The starting design is an antibody Fv modelled against a cytidine and deoxycytidylate deaminase domain-containing protein.

Target: MCQQHISAFVYDKRGRLLSSGQNSYIKTHPLQARIAAEVGEPHKVFLHAEVAALVKCDWDKAHRILVTRYNKQGKPLLAKPCKVCHQIIGMTNIKIVEHT

Starting design: VH: EVQLVQSGAEVKKPGASVKVSCKASGYTFTDDVIHWVRQAPGQGLEWMGRIDPDDGETNYAQKFQGRVTMTRDTSISTAYMELSRLRSDDTAVYYCARSPLDYWGQGTLVTVSS VL: QSVLTQPPSVSEAPRQRVTISCSGSSSFMDESQVHWYQQLPGKAPKLLIYYDDQRAAGVSDRFSGSKSGTSASLAISGLQSEDEADYYCAASYIGSKGYVFGGGTKLTVL

Backbone model:
């Protein structure tokens, strides 16, 4: 079984780190579950890195989010936020979304 | 030192409008959202709305939608809140505060009486 | 009818510990960050705790916050006479970009 290891980093307008988070195949979050149902993907209840970071920061100060994924050799892999995370990011003041 | 300094007290008649100013200093004005919160005499705090001074984007509490307008002038680091069609139950102290409501202005008393 | 409910008053003796509760529905609390403010008579509110449990700069470690389920709490240990004030919880709800305040709690130090 190959599990993804994704990290998210949230920054303010000055580039200061506000929070970070990692995905989980064990933990859930009610916000993620609710939005997953709204976008027609109710099975996506496990915690995404973006949600883990966003629930721990000031949503007004949040300006930029970086979502990363790397293989064991340090090579970047695709980590584009899914439909659930795109909607949740849109509920914040974030203006810039970046990913590997 | 971060400071938010508000305009002075106002006395208004029902039906009038009031515009309260909030001048920021000690930080980069466009970095942080400004919120407006009011407190009627002897009552609790009530959130009215916010403005992002960077792009001017606003969000208002439903109760004030259609009566409140929040603006800013970045050249003088000043936010404004205008409340129209005043009525007696709008009598309150009006505060501006920086996100996450960590610094507050001194408050502006607006008295609405006939 | 407040979205956030606080007791109207609490009291406790000097040097003791008091907690102030802040309750809301589980659906609201699960999608919110809770903050705590102290308001002295005639003054603007002062931030004590943000994001449920983070102490603001310059705030004594006698103040602490927590959130669990439908409830958040502000704890004040080592009570002093200068702690007599009104205390407000507030919640920032994702998506609204705004705040909801509890009704406030008057703390008396007897």
């Amino acid at each position: 079984m190959c599990q993804q290891h994704i990290s998210a980093f949230v920054y303010d307008k000055r580039g200061r780190l506000l929070s970070s988070g990692q995905n989980s195949y064990i933990k859930t979050h009610p916000l993620q579950a609710r939005i997953a149902a709204e976008v027609g993907e109710p099975h996506k209840v496990f915690l995404h890195a973006e949600v883990a970071a966003l629930v721990k920061c000031d949503w007004d100060k949040a300006h930029r989010i970086l979502v990363t994924r790397y293989n064991k050799q340090g090579k970047p892999l695709l980590a584009k936020p899914c439909k659930v995370c795109h909607q949740i990011i849109g509920m914040t003041n974030i203006k810039i979304v970046e990913h590997t | 030192e971060v400071q938010l300094v508000q305009s002075g007290a106002e006395v208004k008649k029902p039906g009038a409008s009031v515009k309260v100013s909030c001048k920021a200093s000690g930080y980069t004005f466009t970095d942080d959202v400004i919120h407006w919160v009011r407190q009627a005499p002897g009552q609790g705090l009530e959130w009215m709305g916010r403005i992002d001074p960077d792009d001017g984007e606003t969000n208002y509490a439903q109760k004030f939608q259609g009566r409140v307008t929040m603006t800013r002038d970045t050249s003088i680091s000043t936010a404004y809140m205008e409340l129209s069609r005043l009525r007696s139950d709008d009598t309150a102290v009006y505060y501006c505060a920086r996100s996450p409501l960590d610094y507050w202005g001194q408050g502006t008393l607006v008295t609405v009486s006939s | 009818q407040s979205v956030l409910t606080q007791p109207p008053s609490v009291s406790e003796a000097p040097r003791q510990r008091v907690t102030i509760s802040c309750s809301g529905s589980s659906s609201f609390m699960d999608e919110s960050q809770v903050h705590w403010y102290q308001q002295l008579p005639g003054k603007a509110p002062k931030l004590l705790i943000y994001y449920d449990d983070q102490r603001a700069a310059g705030v004594s470690d006698r103040f602490s916050g927590s959130k669990s389920g439908t409830s958040a709490s502000l704890a004040i240990s080592g009570l002093q006479s200068e702690d007599e004030a009104d205390y407000y919880c507030a919640a920032s709800y994702i998506g609204s970009k705004g705040y909801v305040f509890g009704g406030g709690t008057k703390l008396t130090v007897l």

Numbering is sequential along each chain; binder residues carry VH or VL, and unmarked residues are the target's. VH sets acidic side chains against Lys13, Arg14, Lys61 and Lys95, and reaches Asp60. VL covers the helix bearing Leu31 and Arg34, the loop from Cys57 to Trp59, and Met91. All structures and effects on binding here are computed, not measured.

## Mutant 1

VL E31F replaces a glutamate that lies against Leu31 and forms a salt bridge with Arg34. With this change, predicted affinity increases. The phenylalanine touches both residues and adds Ile35 and Met91, so covering this hydrophobic patch seems worth more than the salt bridge. This becomes the parent.

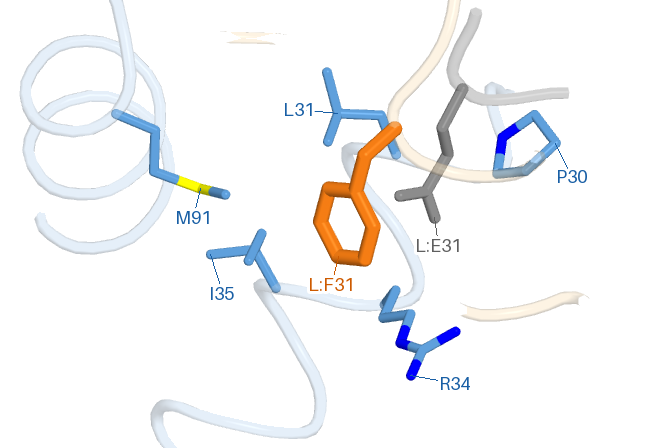
VL E31F near Leu31, Arg34, Ile35 and Met91, with the old side chain gray, the new orange and target residues blue. These views use one predicted model apiece and draw its polar contacts as dashes; the text goes by what most predictions agree on, which may be fewer bonds.

## Mutant 2

VH T28Y, VH S99E and VL Y51K replace a threonine grazing Arg14, a serine hydrogen-bonded to Asp58, and a tyrosine against Lys56 and Cys57 that bonds to the Asp58 backbone. Modelled binding deteriorates sharply. VH Tyr28 finds no steady partner, VL Lys51 bonds to the Lys56 backbone instead, and VH Glu99 crowds Asp58 and Asp60. Charge repulsion is a plausible culprit, though not isolated.

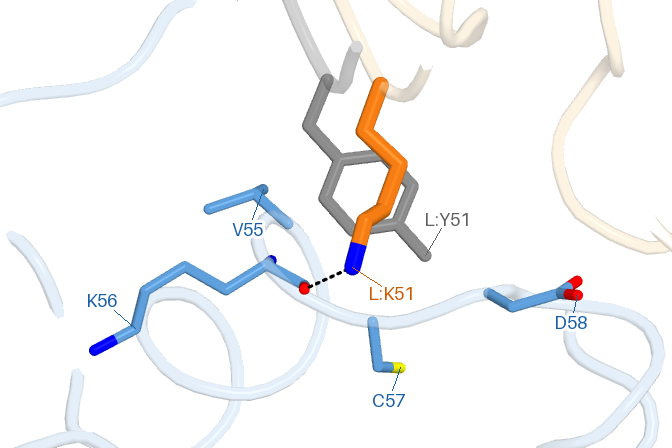
VL Y51K beside Lys56, Cys57 and Asp58.

## Mutant 3

VL F31Y alters the ring on the hydrophobic patch, and VL K97P removes a lysine resting on Asp60. Carrying both, the binder should attach about as firmly as the parent. The tyrosine adds hydrogen bonds to Arg34 and Glu38, while the proline hardly reaches Asp60. Neither is kept.

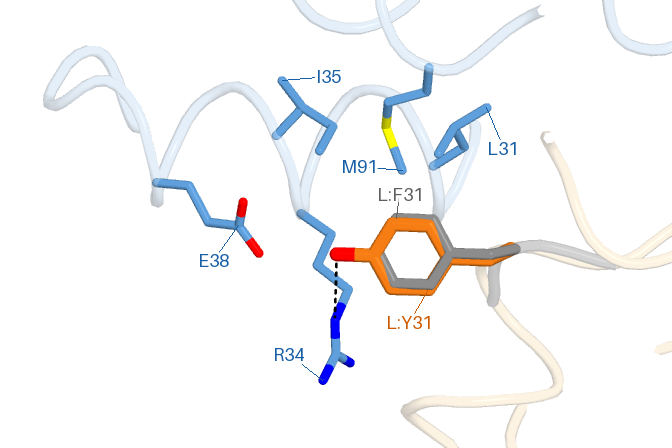
VL F31Y among Leu31, Arg34, Ile35, Glu38 and Met91.

## Mutant 4

VH R50N removes a salt bridge to Asp60, VL F31L replaces the ring on the patch, and VL K97P again removes the lysine on Asp60. The predicted effect is favorable. VH Asn50 hydrogen-bonds to Asp60, the leucine touches Arg34, Ile35 and Met91, and VH Glu57 gains a salt bridge to Lys13. The patch apparently needs no aromatic ring. Credit cannot be divided, and all three enter the parent.

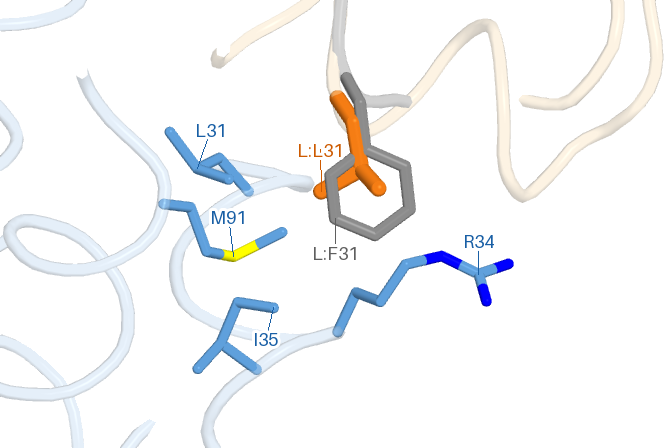
VL F31L near Leu31, Arg34, Ile35 and Met91.

## Mutant 5

VH N50Y replaces the asparagine bonded to Asp60, and VL I94T an isoleucine nestled among Leu31, Trp59, Met91 and Thr92. Computed affinity turns out far lower, and the Fv has no reliable placement. Bulk beside Asp60 or a hydroxyl in a hydrophobic pocket could be responsible.

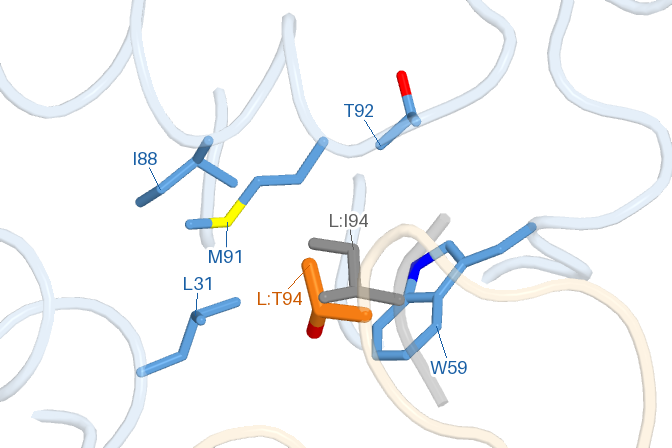
VL I94T with Leu31, Trp59, Ile88, Met91 and Thr92.

## Mutant 6

VL Q33E, S92W and I94M all border Trp59: the glutamine lies on it and bonds to the Val55 and Cys57 backbone, the serine brushes it, and the isoleucine occupies the pocket. With these changes, predicted affinity falls steeply. No dependable pose emerges. Glutamate cannot donate hydrogen bonds as the amide does, which is one possible cause.

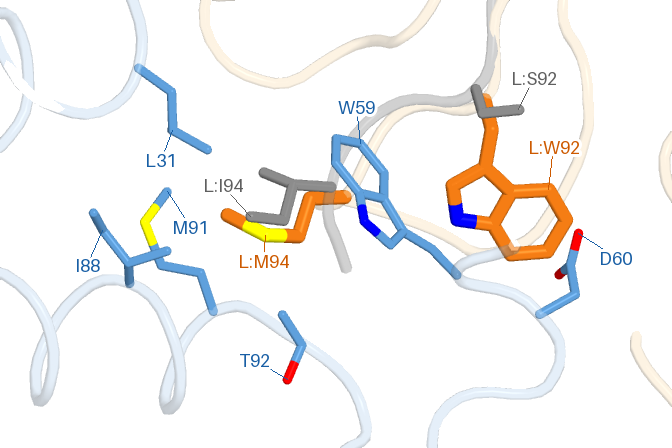
VL I94M and S92W, laid onto the parent's pose, near Leu31, Trp59, Asp60 and Met91.

## Mutant 7

VH S99G removes the hydroxyl bonded to Asp58, while VL S27K and Y93S replace residues just touching Arg34 and Trp59, respectively. Modelled binding deteriorates. The lysine lies along Arg34, but the glycine loses the hydrogen bond and VL Leu31 leaves Ile35. The two smaller residues may support their loops less well.

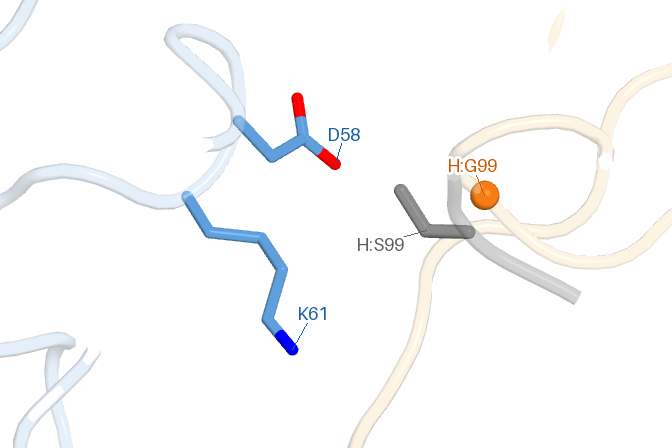
VH S99G near Asp58 and Lys61.

## Mutant 8

VH D31I replaces an aspartate salt-bridged to Arg14 and Arg16, and VH N50R restores arginine in place of the asparagine bonded to Asp60. The binder is expected to hold about as firmly. The isoleucine only leans on Arg16, while the arginine regains its salt bridge to Asp60. These may offset each other; the parent stays.

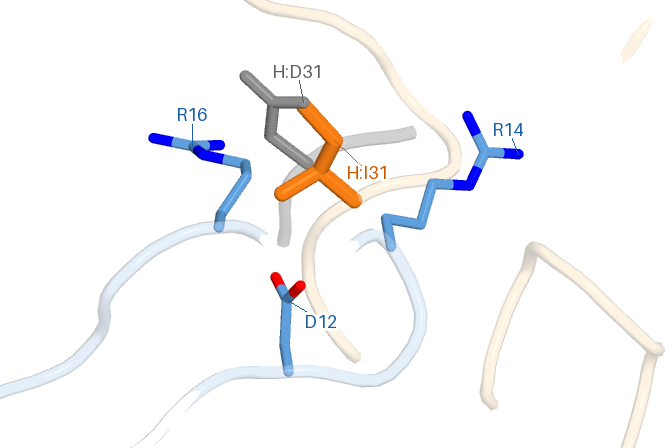
VH D31I near Asp12, Arg14 and Arg16.

## Mutant 9

VL S27Y and S92Y replace serines that skim Arg34 and Trp59, respectively. The predicted effect is essentially nil. VL Tyr27 lies on Arg34 and bonds to Glu38, and VL Tyr92 meets Trp59 and bonds to Asp60. Both rings fit, but VH loses contacts with Lys13 and Lys61, perhaps cancelling any gain. Neither is kept.

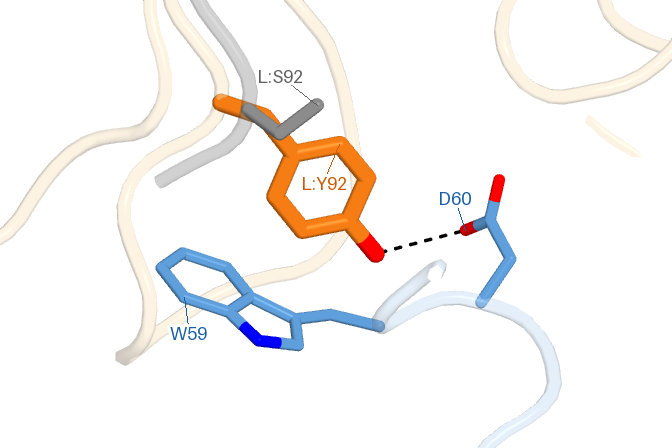
VL S92Y beside Trp59 and Asp60.

## Mutant 10

VH V33T alters a valine at the edge of Asp60 and Lys61, and VL I94F enlarges the pocket isoleucine. Computed affinity comes out much lower. The threonine scarcely touches Asp60; the phenylalanine keeps the pocket contacts and adds Ile88. VH contacts with Lys13 and Lys61 are lost, so the ring may shift the Fv.

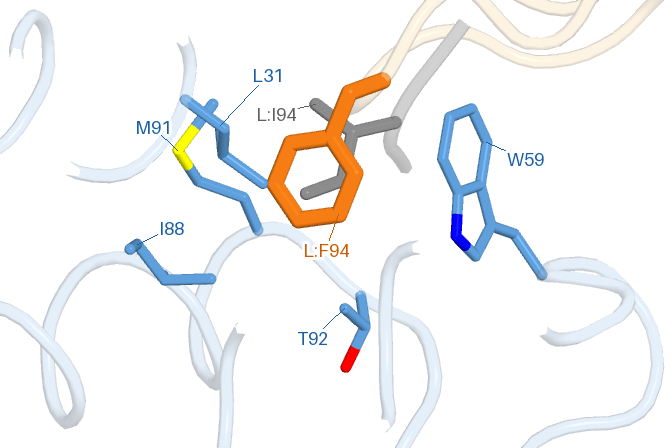
VL I94F among Leu31, Trp59, Ile88, Met91 and Thr92.

## Mutant 11

VL I94F in the pocket now accompanies VH T30I, replacing a threonine bonded to Arg14, and VL Y99I, replacing a tyrosine grazing Asp58 and Asp60. Affinity will probably decrease greatly. Neither new isoleucine makes steady contact, and the ring again reaches Ile88. Two similar results suggest it is too bulky, although it is never tested alone.

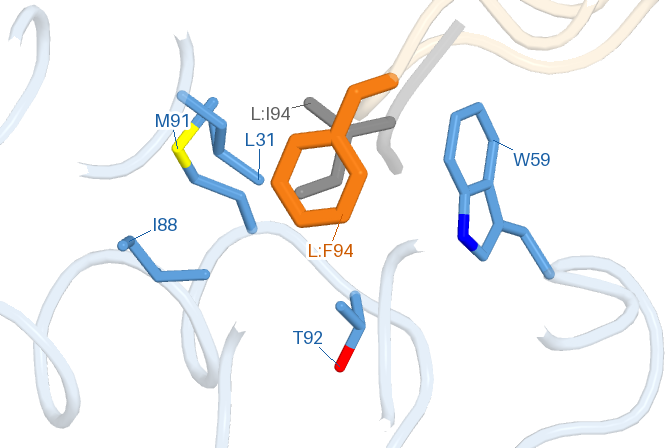
VL I94F with Leu31, Trp59, Ile88, Met91 and Thr92.

## Mutant 12

VL D30Y replaces an aspartate that rests on Pro30 and forms a salt bridge with Arg34. Modelled binding deteriorates severely. The tyrosine merely lies against Arg34, while VL Leu31 and VL Ile94 both lose packing contacts. The aspartate probably helps seat the neighboring hydrophobic residues on the helix.

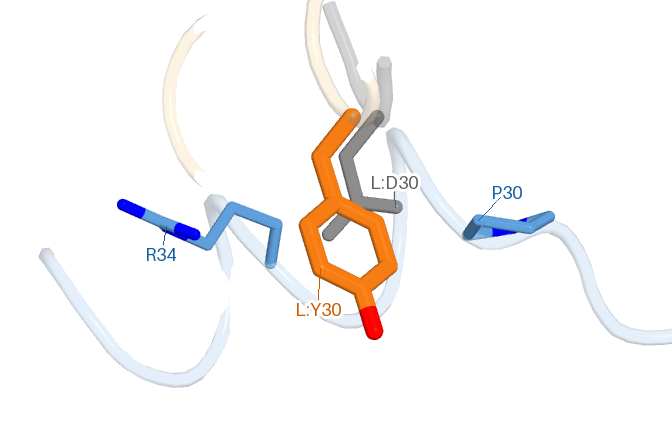
VL D30Y beside Pro30 and Arg34.

## Mutant 13

VH D55Y removes a salt bridge to Lys13, VL I94V shortens the pocket residue, and VL G98Y replaces a glycine whose backbone bonds to Asp60. The binder is predicted to attach far less firmly. It has no trustworthy pose; the lost charge or crowding near Asp60 might explain this.

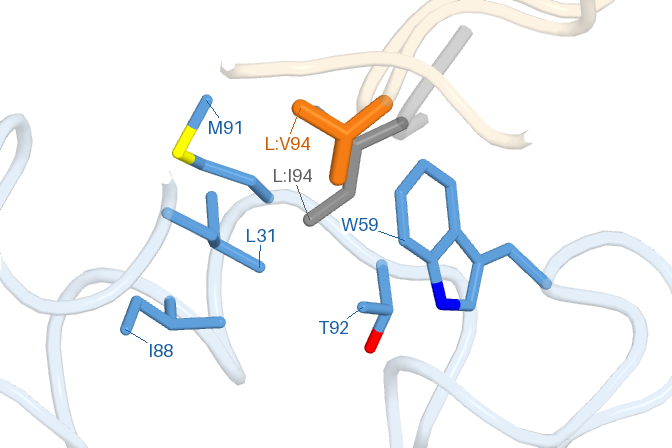
VL I94V with Leu31, Trp59, Ile88, Met91 and Thr92.

## Mutant 14

VH T30S trims the threonine bonded to Arg14, and VL S27R replaces the serine skimming Arg34. The computed effect is favorable. VH Ser30 bonds to Arg14 through backbone, and VL Arg27 lies along Arg34 and forms a salt bridge with Glu38. That charge pair is an attractive explanation, though not isolated. Both changes enter the parent.

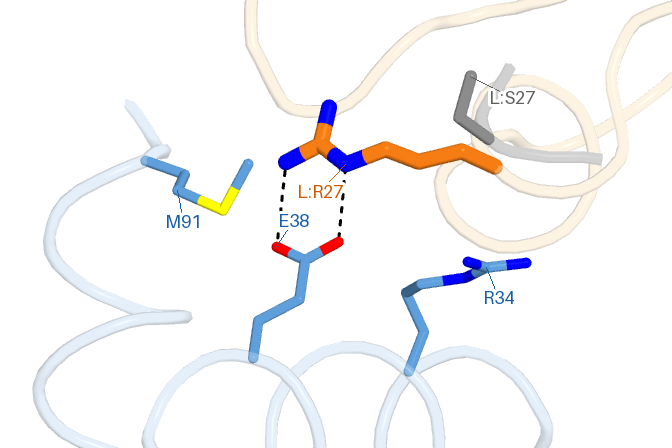
VL S27R near Arg34, Glu38 and Met91.

## Mutant 15

VL I94V, now alone, shortens the isoleucine touching Leu31, Trp59, Met91 and Thr92. Predicted affinity is about unchanged. Valine keeps only Trp59 and Met91, which apparently suffices, pointing to the other changes in mutant 13 as the trouble there. The parent retains isoleucine.

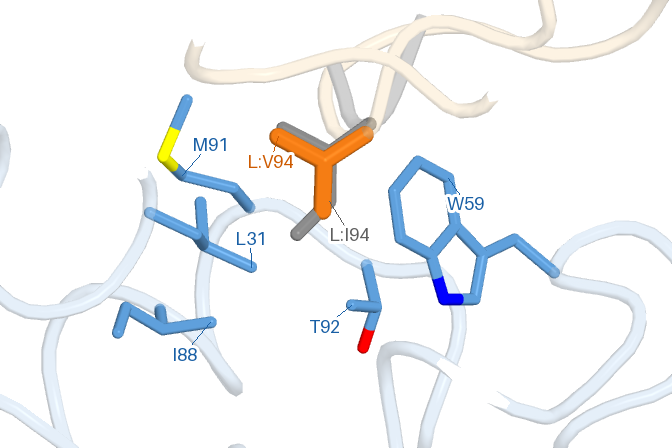
VL I94V among Leu31, Trp59, Ile88, Met91 and Thr92.

## Mutant 16

VH D55R reverses the charge paired with Lys13, VL S32Y replaces a serine brushing Trp59, and VL G98K replaces the glycine bonded to Asp60. With these, expected affinity drops sharply, and no convincing pose forms. Repulsion from Lys13 is plausible, but this mutant and mutant 13 both alter VH Asp55 and VL Gly98, so the two cannot be separated.

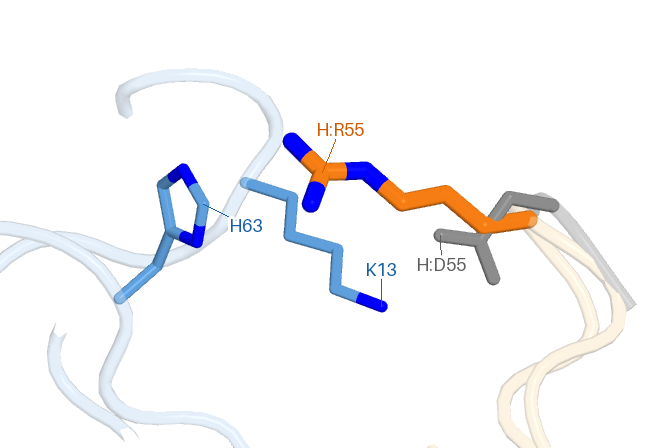
VH D55R, laid onto the parent's pose, near Lys13 and His63.

## Mutant 17

VL S26Y replaces a serine hydrogen-bonded to Arg34. Modelled binding remains comparable. The tyrosine makes only glancing contact with Arg34, suggesting that the bond is dispensable. The parent stays.

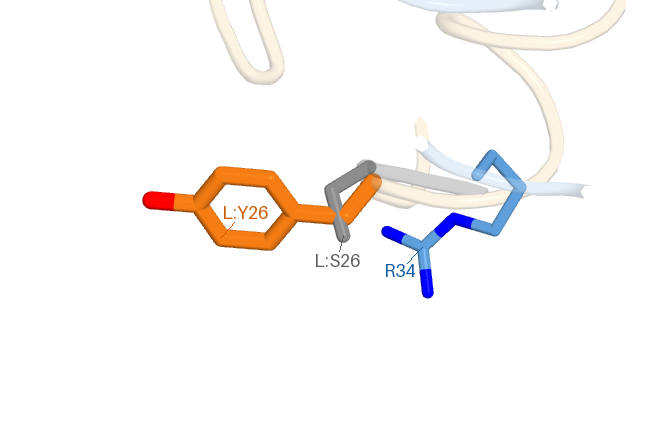
VL S26Y beside Arg34.

## Mutant 18

VL S26I replaces that same serine, and VL Y93R the tyrosine just touching Trp59. The binder is expected to attach much less firmly. Both new residues hardly meet the target, so their contacts explain little, though VH loses salt bridges to Lys13 and Arg14. Since VL 26 tolerates tyrosine and mutant 7 also lacks VL Tyr93, that ring may support its loop.

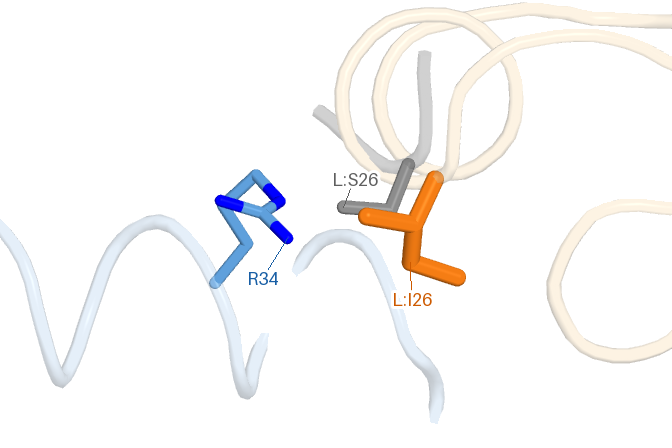
VL S26I beside Arg34.

## What the target wants

The best design is mutant 14, carrying VH T30S and R50N with VL S27R, E31L and K97P. Its interface is confidently modelled, and it is predicted to bind far better than the start.

Final design: VH: EVQLVQSGAEVKKPGASVKVSCKASGYTFSDDVIHWVRQAPGQGLEWMGNIDPDDGETNYAQKFQGRVTMTRDTSISTAYMELSRLRSDDTAVYYCARSPLDYWGQGTLVTVSS VL: QSVLTQPPSVSEAPRQRVTISCSGSSRFMDLSQVHWYQQLPGKAPKLLIYYDDQRAAGVSDRFSGSKSGTSASLAISGLQSEDEADYYCAASYIGSPGYVFGGGTKLTVL

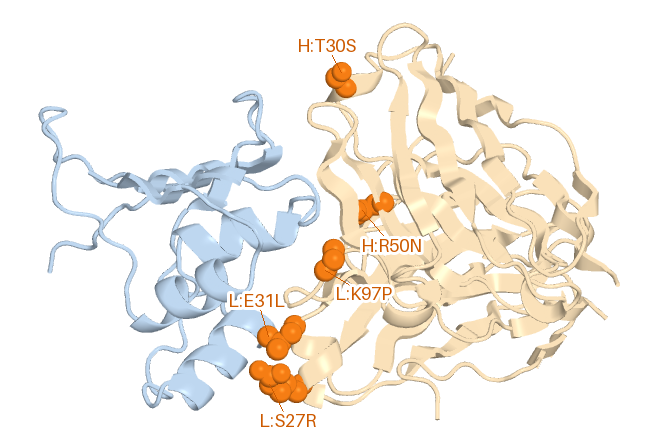
The final complex, target pale blue and binder pale orange, with changed side chains as orange spheres.

The predictions favor a hydrophobic residue at VL 31 against Ile35 and its neighbors, the one gain traced to a single change, and a compact aliphatic one, isoleucine or valine, at VL 94 against Trp59 and Met91. Beside these they favor VL Asp30 paired with Arg34 and, less certainly, VL Arg27 reaching Glu38.

On VH, the favored design sets acidic residues at 31, 32, 52, 54, 55 and 57 against Lys13, Arg14, Arg16 and Lys61, though VH Asp31 appears replaceable. The loop from Val55 to Asp60 takes hydrogen bonds from VL Gln33, VL Tyr51, VH Ser99 and the VL Gly98 backbone.

The clearest thing to avoid is tyrosine in place of VL Asp30. On evidence from combined changes, the predictions also disfavor a ring at VL 94, like charges facing Asp58, Asp60 or Lys13, bulk at VL 98 and loss of VL Tyr93. Extra contacts alone do not reliably improve predicted binding.